# Tuning a minibinder against the helical face of YlbF

Target sequence: MIKEKAIELAKLIKESDEFKAVKSSEARLKLDPQAQDLIKEFQVLQYNILEKQYQGQQPDAEDIKKIQLLESQVGLNLTIKAVMEAQQNFEKLMTDVNETIAEELSK

Starting binder sequence: SPRLREAFRRYREARDPEQRGMVWLMILAGFGLFPSQRLQRRAVEAARADDLDELRRIADEIAVRYPSVAESPEFQEVRRELQ

The predicted pose of the binder on its target:
């Protein structure tokens, strides 16, 4: 009974506009090599900065300039923006679902 | 992924809570998405405490909230390492 209702809830979530937007924006990203390359470059730089910090070093001024430039470029890329907005909207939906369950359990 | 395997090796060898937290941030950076600050803070605190059950719960939440990450080979490797 509980498992059956959880399956029904998952089906409704997958039918939501929010879930569909995540899937469609990610499909758009798969067709956008420039956006993919930008994300990968950002990932590599983030990882390298964290690696320095792990070894007790601080990022230098060039690292900071480069990450700030990439953040700006990511923020201007329409495909990446669509993915991030869809993810944020879906996260809001899931938070609302979890909060509703928590409220009902507390009654 | 060679960087991800190295990160998990460092996590298992870390003796300092701060090192465990930093390694987990490196793992998250490898997914190519920008998880919420809430999830990042939870992951860092779980890693600092070496709380594998919490790290598994966070991974489950990431899989639900970020479906493209859930499908990625890198994230599947993270889930396997947390088993």
């Amino acid at each position: 009974m509980i498992k059956e209702k959880a399956i029904e809830l998952a089906k409704l979530i997958k039918e939501s506009d929010e879930f569909k937007a995540v899937k469609s924006s990610e499909a758009r990203l798969k067709l956008d090599p420039q956006a993919q390359d930008l994300i990968k470059e950002f990932q590599v730089l983030q990882y390298n900065i964290l690696e320095k910090q792990y070894q007790g070093q601080q990022p230098d001024a060039e690292d900071i300039k480069k990450i700030q430039l990439l953040e700006s470029q990511v923020g201007l890329n329409l495909t990446i923006k669509a993915v991030m907005e869809a993810q944020q909207n879906f996260e809001k939906l899931m938070t609302d679902v979890n909060e509703t369950i928590a409220e009902e359990l507390s009654k | 992924s060679p960087r991800l395997r190295e990160a998990f090796r460092r996590y298992r060898e870390a003796r300092d809570p701060e090192q465990r937290g930093m390694v987990w941030l490196m793992i998250l950076a490898g997914f190519g998405l920008f998880p919420s600050q809430r999830l990042q803070r939870r992951a860092v605190e779980a890693a600092r405490a070496d709380d594998l059950d919490e790290l598994r719960r966070i991974a489950d939440e990431i899989a639900v909230r970020y479906p493209s990450v859930a499908e990625s080979p890198e994230f599947q490797e993270v889930r396997r390492e947390l088993q």

The target is the cell fate regulator YlbF from Proteinivoraceae, and the site lies on its helices. The 83-residue binder starts with helices 1 and 2 against a stretch of the target that includes Y47, L50, E51 and Y54. Farther along, its helices 4 and 5 and nearby loops meet target Q87, E91 and M94, along with V22, K23 and E26.

Nothing here was measured: every structure and outcome comes from prediction. All mutations are in the binder, and each design is built on and compared with the template, the best sequence up to that point.

## 1. R3F/S68K

R3F/S68K underperforms badly in silico. In the template, R3 on helix 1 lies against target Y47, and S68 on helix 5 hydrogen-bonds to target E26. The variant has no dependable docked position, so its contacts cannot be read. Lysine might suit E26, but it also brings positive charge toward target K30.

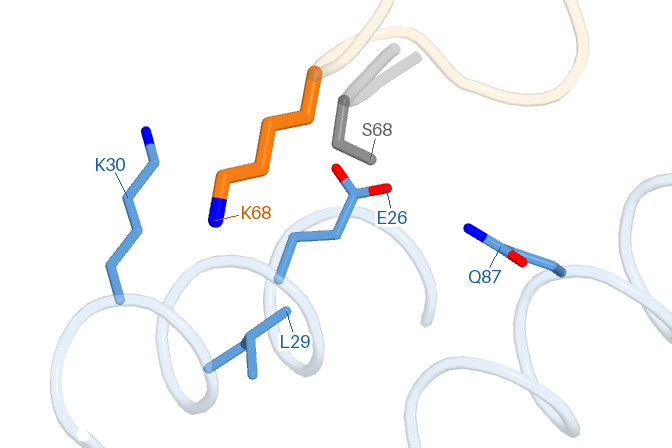
S68K overlaid on the template's pose near target E26 and K30, with the old side chain gray, the new one orange and target residues blue. Dashes in these pictures mark polar contacts in a single prediction; the text follows the consensus of the predictions, so the two can differ.

## 2. R10F/Y66D

R10F/Y66D is expected to hurt considerably. Binder R10 forms a salt bridge with target E51 and leans on Y54, while loop residue Y66 touches target Q87 and hydrogen-bonds to E91. The new complex is too uncertain to interpret, but phenylalanine cannot make that salt bridge, and aspartate may be unwelcome near E91.

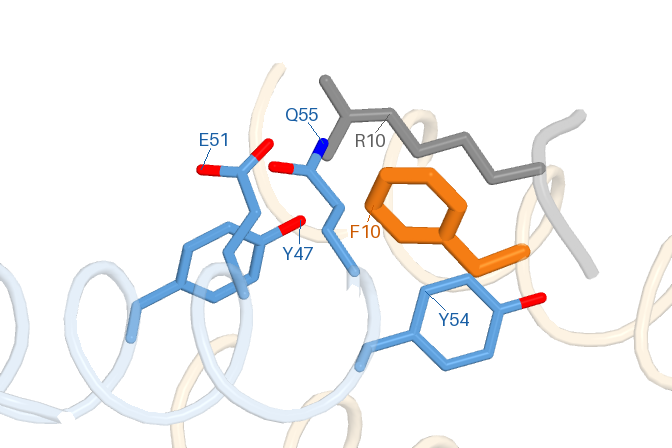
R10F with target Y47, E51, Y54 and Q55.

## 3. R3H/E71I

The R3H/E71I design underperforms in silico. It shortens the side chain that reaches target Y47 and removes the helix 5 carboxylate that pairs with target K23. Either could matter, and the prediction settles on no clear arrangement that would tell them apart.

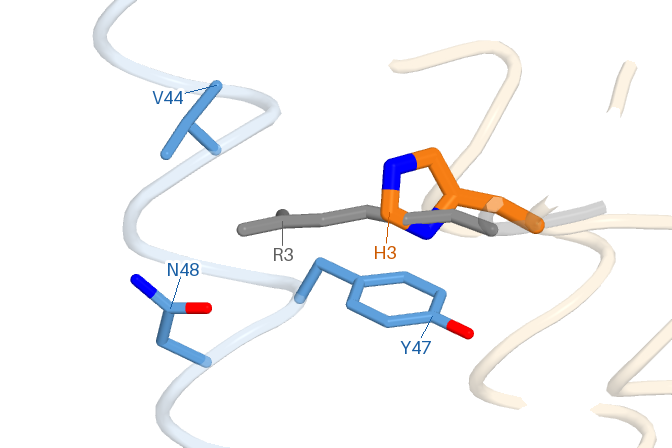
R3H beside target V44, Y47 and N48.

## 4. R10Q/A29V

R10Q/A29V is expected to hurt. Glutamine keeps position 10 polar but gives up the charge that complements target E51. On helix 2, A29 sits against target Q46, where a branched valine may be too bulky. Both explanations are tentative, since the binder's placement is unreliable.

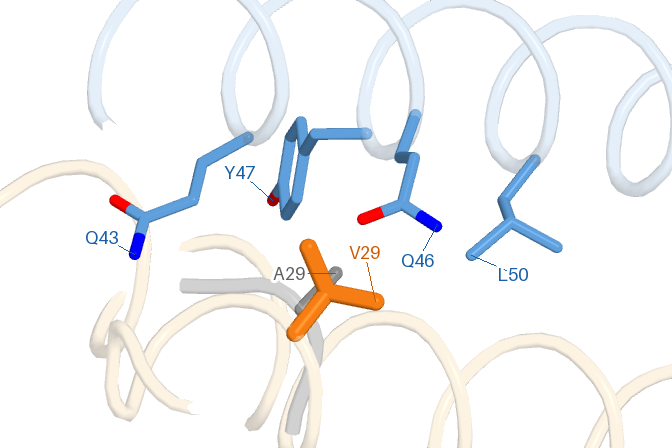
A29V among target Q43, Q46, Y47 and L50.

## 5. L25F/F34W

With L25F/F34W, the design underperforms by a wide margin in silico. The template has L25 against target L50 and loop residue F34 against target F42 and M84. Both replacements are larger and could crowd these hydrophobic contacts, though there is no trustworthy model of the complex to check.

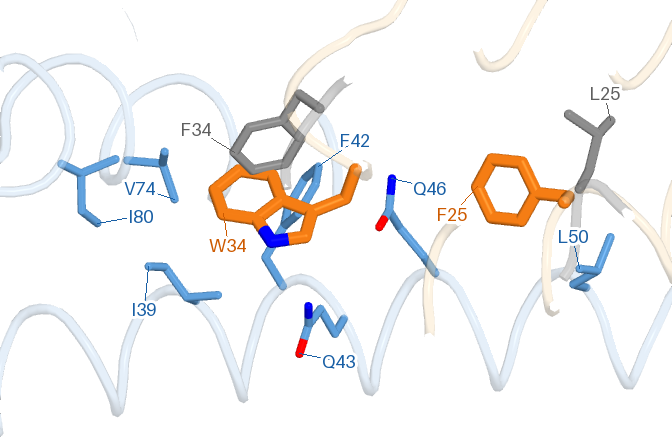
L25F and F34W with target residues including F42, L50, V74 and I80.

## 6. L33P/R65L

L33P/R65L is expected to help greatly. Loop residue L33 has no consistent partner, whereas P33 rests against target I39 and may stiffen the loop. On helix 4, R65 forms a salt bridge with target E91 and hydrogen-bonds to its backbone and to T95. Leucine gives those up and nestles against F90, E91 and M94, while binder V64 loses touch with M94.

Covering this largely nonpolar patch is plausibly worth more than the polar bonds, which must compete with water, but the proline may share the credit. This design becomes the template.

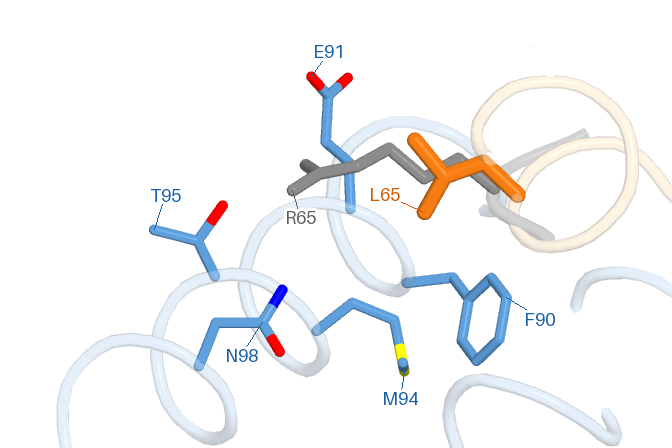
R65L with target F90, E91, M94 and T95.

## 7. Q19I/Y66L

Q19I/Y66L underperforms the new template in silico. Isoleucine on helix 2 still meets target Y54, and L66 still meets target Q87. With the partners unchanged, the contacts offer no clear reason for the loss.

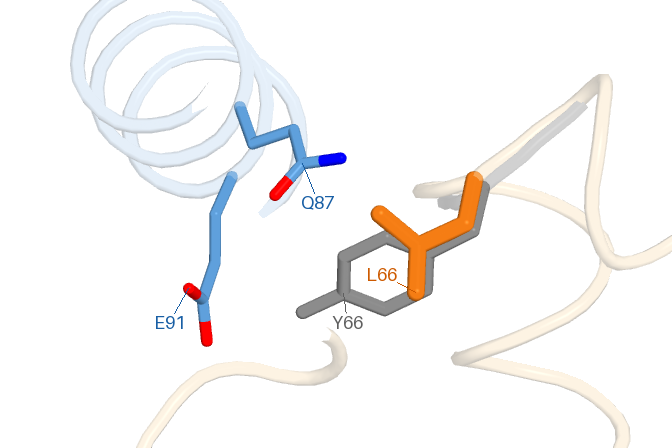
Y66L next to target Q87 and E91.

## 8. L65P/P67I

L65P/P67I is expected to do substantial harm. P65 keeps target F90 but loses E91 and M94, and proline may also distort helix 4. I67 exchanges the contact with target V22 for one with K23 and a backbone hydrogen bond to E26, and binder G30 gains a backbone bond to target Q43. These additions apparently fail to make up for the lost packing or altered backbone.

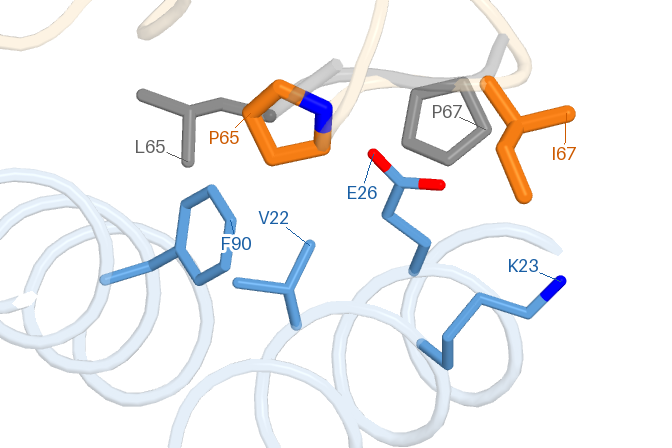
L65P and P67I with target V22, K23, E26 and F90, the old binder overlaid on the new pose.

## 9. R10N/G32N

In silico, R10N/G32N underperforms severely. N10 loses both the salt bridge to target E51 and the contact with Y54. In the loop, G32 hydrogen-bonds through its backbone to target Q43, whereas N32 only grazes Q46. Binder F34 picks up target I80, but M26 slips off Y54. Asparagine seems too short at 10, and the loop may need glycine's backbone freedom.

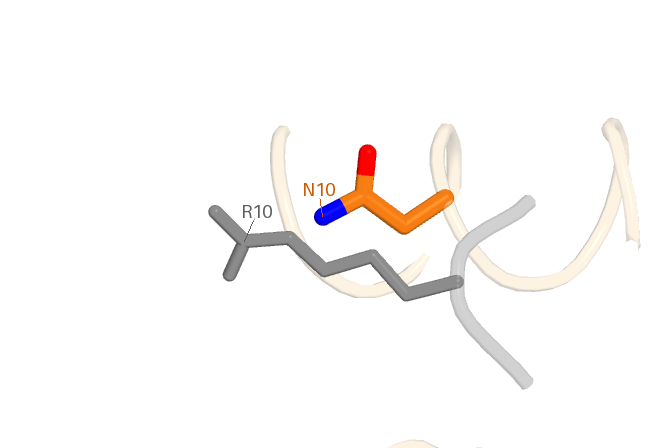
R10N, with the old binder overlaid on the new pose and no target residue near enough to draw.

## 10. R3K/Q19E

R3K/Q19E, conservative as it looks, is expected to hurt a great deal. K3 still lies against target Y47, and E19 keeps the contact with target Y54 while adding a hydrogen bond to it. The contacts do not account for this result.

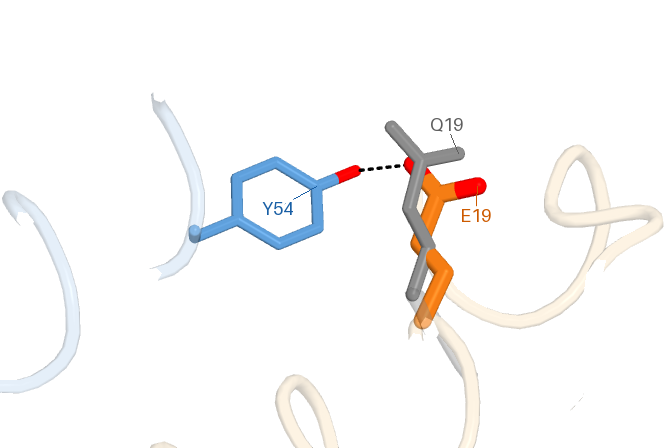
Q19E beside target Y54.

## 11. R10L/L65R

The R10L/L65R pair underperforms in silico. L10 touches target Y54 and makes a backbone hydrogen bond with it, but the E51 salt bridge is gone. R65 recovers its polar bonds to target E91 and T95 at the expense of F90 and M94. Elsewhere, binder G30 gains a bond to Q43 and S36 loses one to E91. The result fits a preference for leucine at 65, although the change at 10 could also explain it.

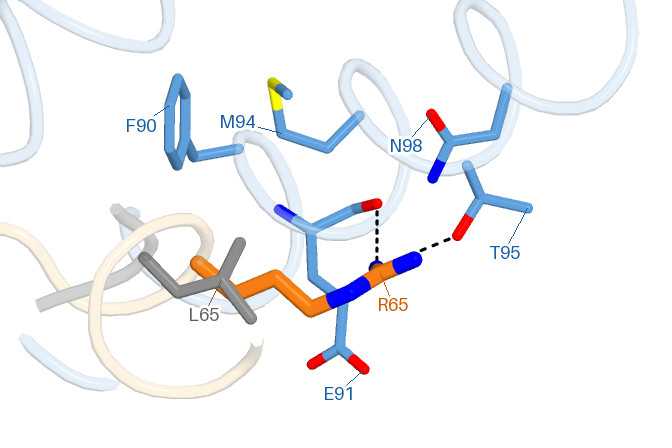
L65R with target F90, E91, M94 and T95.

## 12. R38G/Y66T

R38G/Y66T is expected to hurt. R38 on helix 3 forms a salt bridge with target E91, which glycine hardly reaches, and glycine may weaken the helix too. T66 merely brushes target E26 and Q87, where tyrosine sits firmly against Q87. Binder P67 gains contact with E26, evidently too little to compensate.

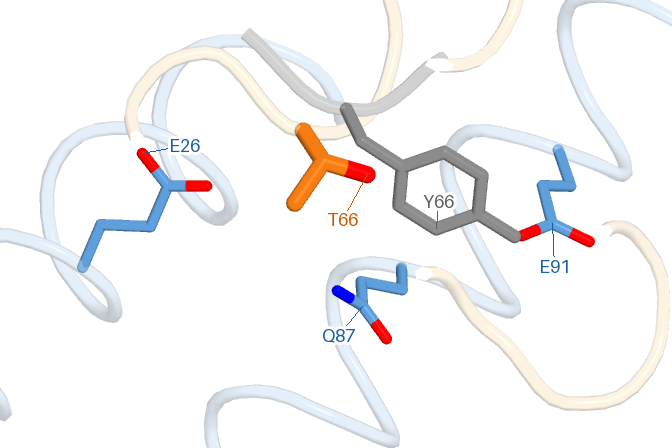
Y66T near target E26, Q87 and E91.

## 13. L25E/S68G

L25E/S68G outperforms the template in silico. E25 still rests against target L50, presumably through its methylene groups. G68 loses the serine hydroxyl but hydrogen-bonds to target E26 through its backbone, perhaps letting helix 5 sit closer. Binder G30 gains a backbone bond to target Q43, while S36 loses its bond to E91. The contributions cannot be separated, and both mutations pass into the template.

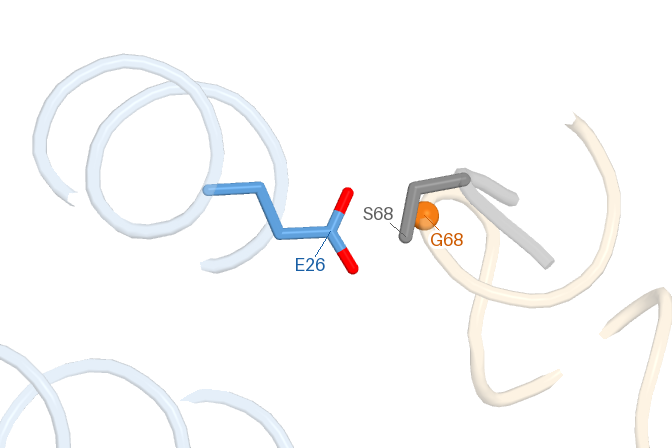
S68G beside target E26.

## 14. F31W/Y66F

F31W/Y66F underperforms this template in silico. Position 31, on helix 2, only skims target Q43 with either ring, and F66 keeps the Q87 contact. The differences lie elsewhere: binder S36 regains its bond to E91, but P33 leaves target I39 and E71 loses its salt bridge with target K23. A small shift of the whole binder may be responsible.

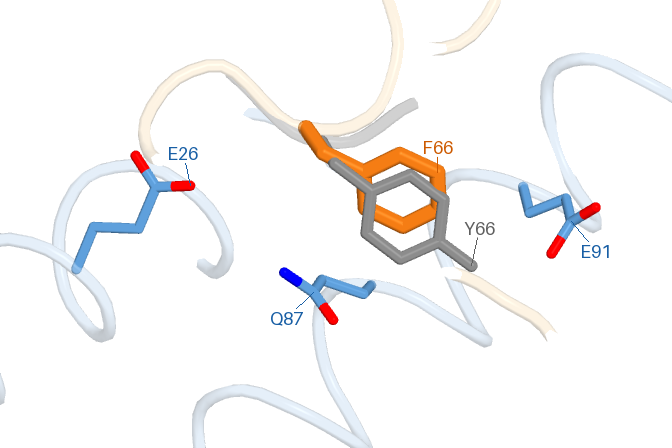
Y66F with target E26, Q87 and E91.

## 15. R10D/M26V

R10D/M26V is expected to hurt sharply. Aspartate puts a negative charge where arginine pairs with target E51. M26, on helix 2, spans target Y47, L50, E51 and Y54, a surface that the shorter valine would probably struggle to cover. The docking is too uncertain to confirm either idea.

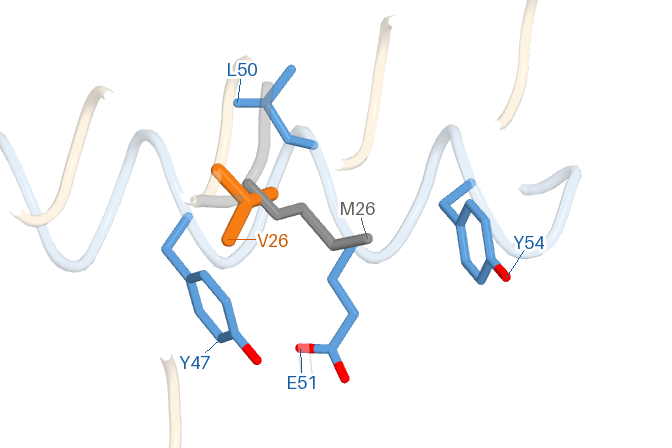
M26V facing target Y47, L50, E51 and Y54.

## 16. G32D/S36L

The G32D/S36L design underperforms heavily in silico and cannot be placed reliably on the target. In the template, S36 has only a glancing contact with target E91, while G32 makes the backbone bond to Q43. As with G32N, a side chain at 32 may disturb the loop, although the leucine cannot be excluded as a cause.

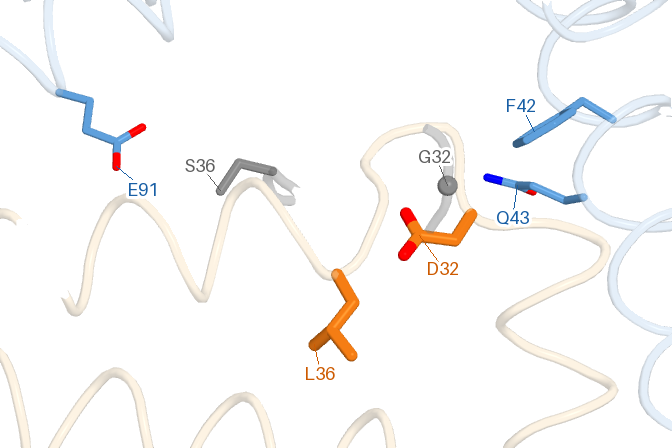
G32D and S36L overlaid on the template's pose, with target F42, Q43 and E91.

## 17. M26I/G68K

M26I/G68K is expected to carry a large penalty. I26 keeps all of methionine's partners. K68 touches target E26 but loses the backbone hydrogen bond and brings its charge close to target K30. Binder Q19, G30 and P67 also lose their contacts with Y54, Q43 and K23, respectively. Repulsion and crowding at 68 would fit the S68K result, though the branched isoleucine may contribute.

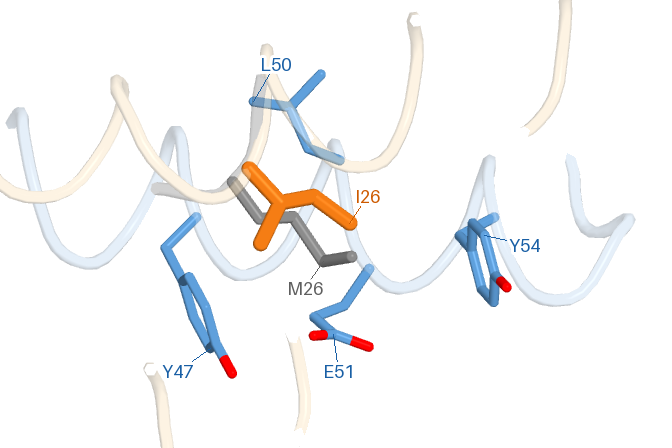
M26I against target Y47, L50, E51 and Y54.

## What this target wants from a binder

The best design is number 13, which carries L25E/L33P/R65L/S68G. It far outperforms the start in silico, and its interface is predicted with confidence.

Final binder sequence: SPRLREAFRRYREARDPEQRGMVWEMILAGFGPFPSQRLQRRAVEAARADDLDELRRIADEIAVLYPGVAESPEFQEVRRELQ

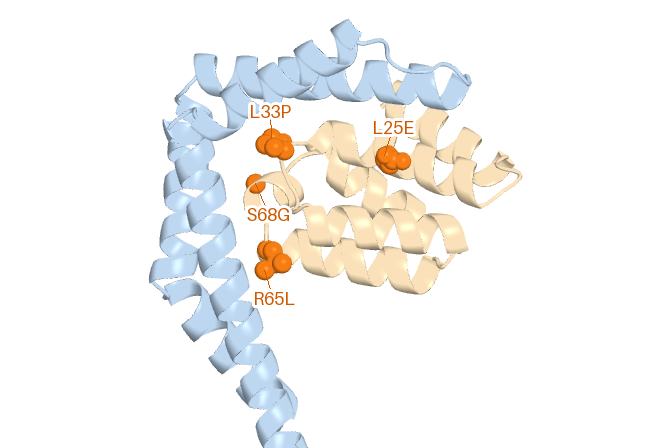
The final complex, with the target pale blue, the binder pale orange and side chains that differ from the start shown as orange spheres.

Because mutations came in pairs, preferences at single positions are inferences. Around target Y47, L50, E51 and Y54, the predictions favor a flexible hydrophobic M26, flanked by long arginines at 3 and 10, with R10 supplying the salt bridge to E51. Q19, M22 and V23 help cover Y54, and glutamate is accommodated at 25.

Through the middle of the site, they favor a small A29, glycines at 30 and 32 whose backbones bond to target Q43, P33 against target I39 and V74, and F34 against V83, M84 and Q87.

At the far end, they favor leucine at 65 on target F90 and M94, with R38 pairing with E91 and Y66 resting on Q87. Compact P67 and G68 fit beside target E26, and an acidic E71 complements K23 and K30.

The changes to avoid, going by these predictions, are removing the charge at 10, replacing G32 or Y66, enlarging the side chains at 25 and 34 together, and putting a branched residue at 26, proline at 65 or lysine at 68.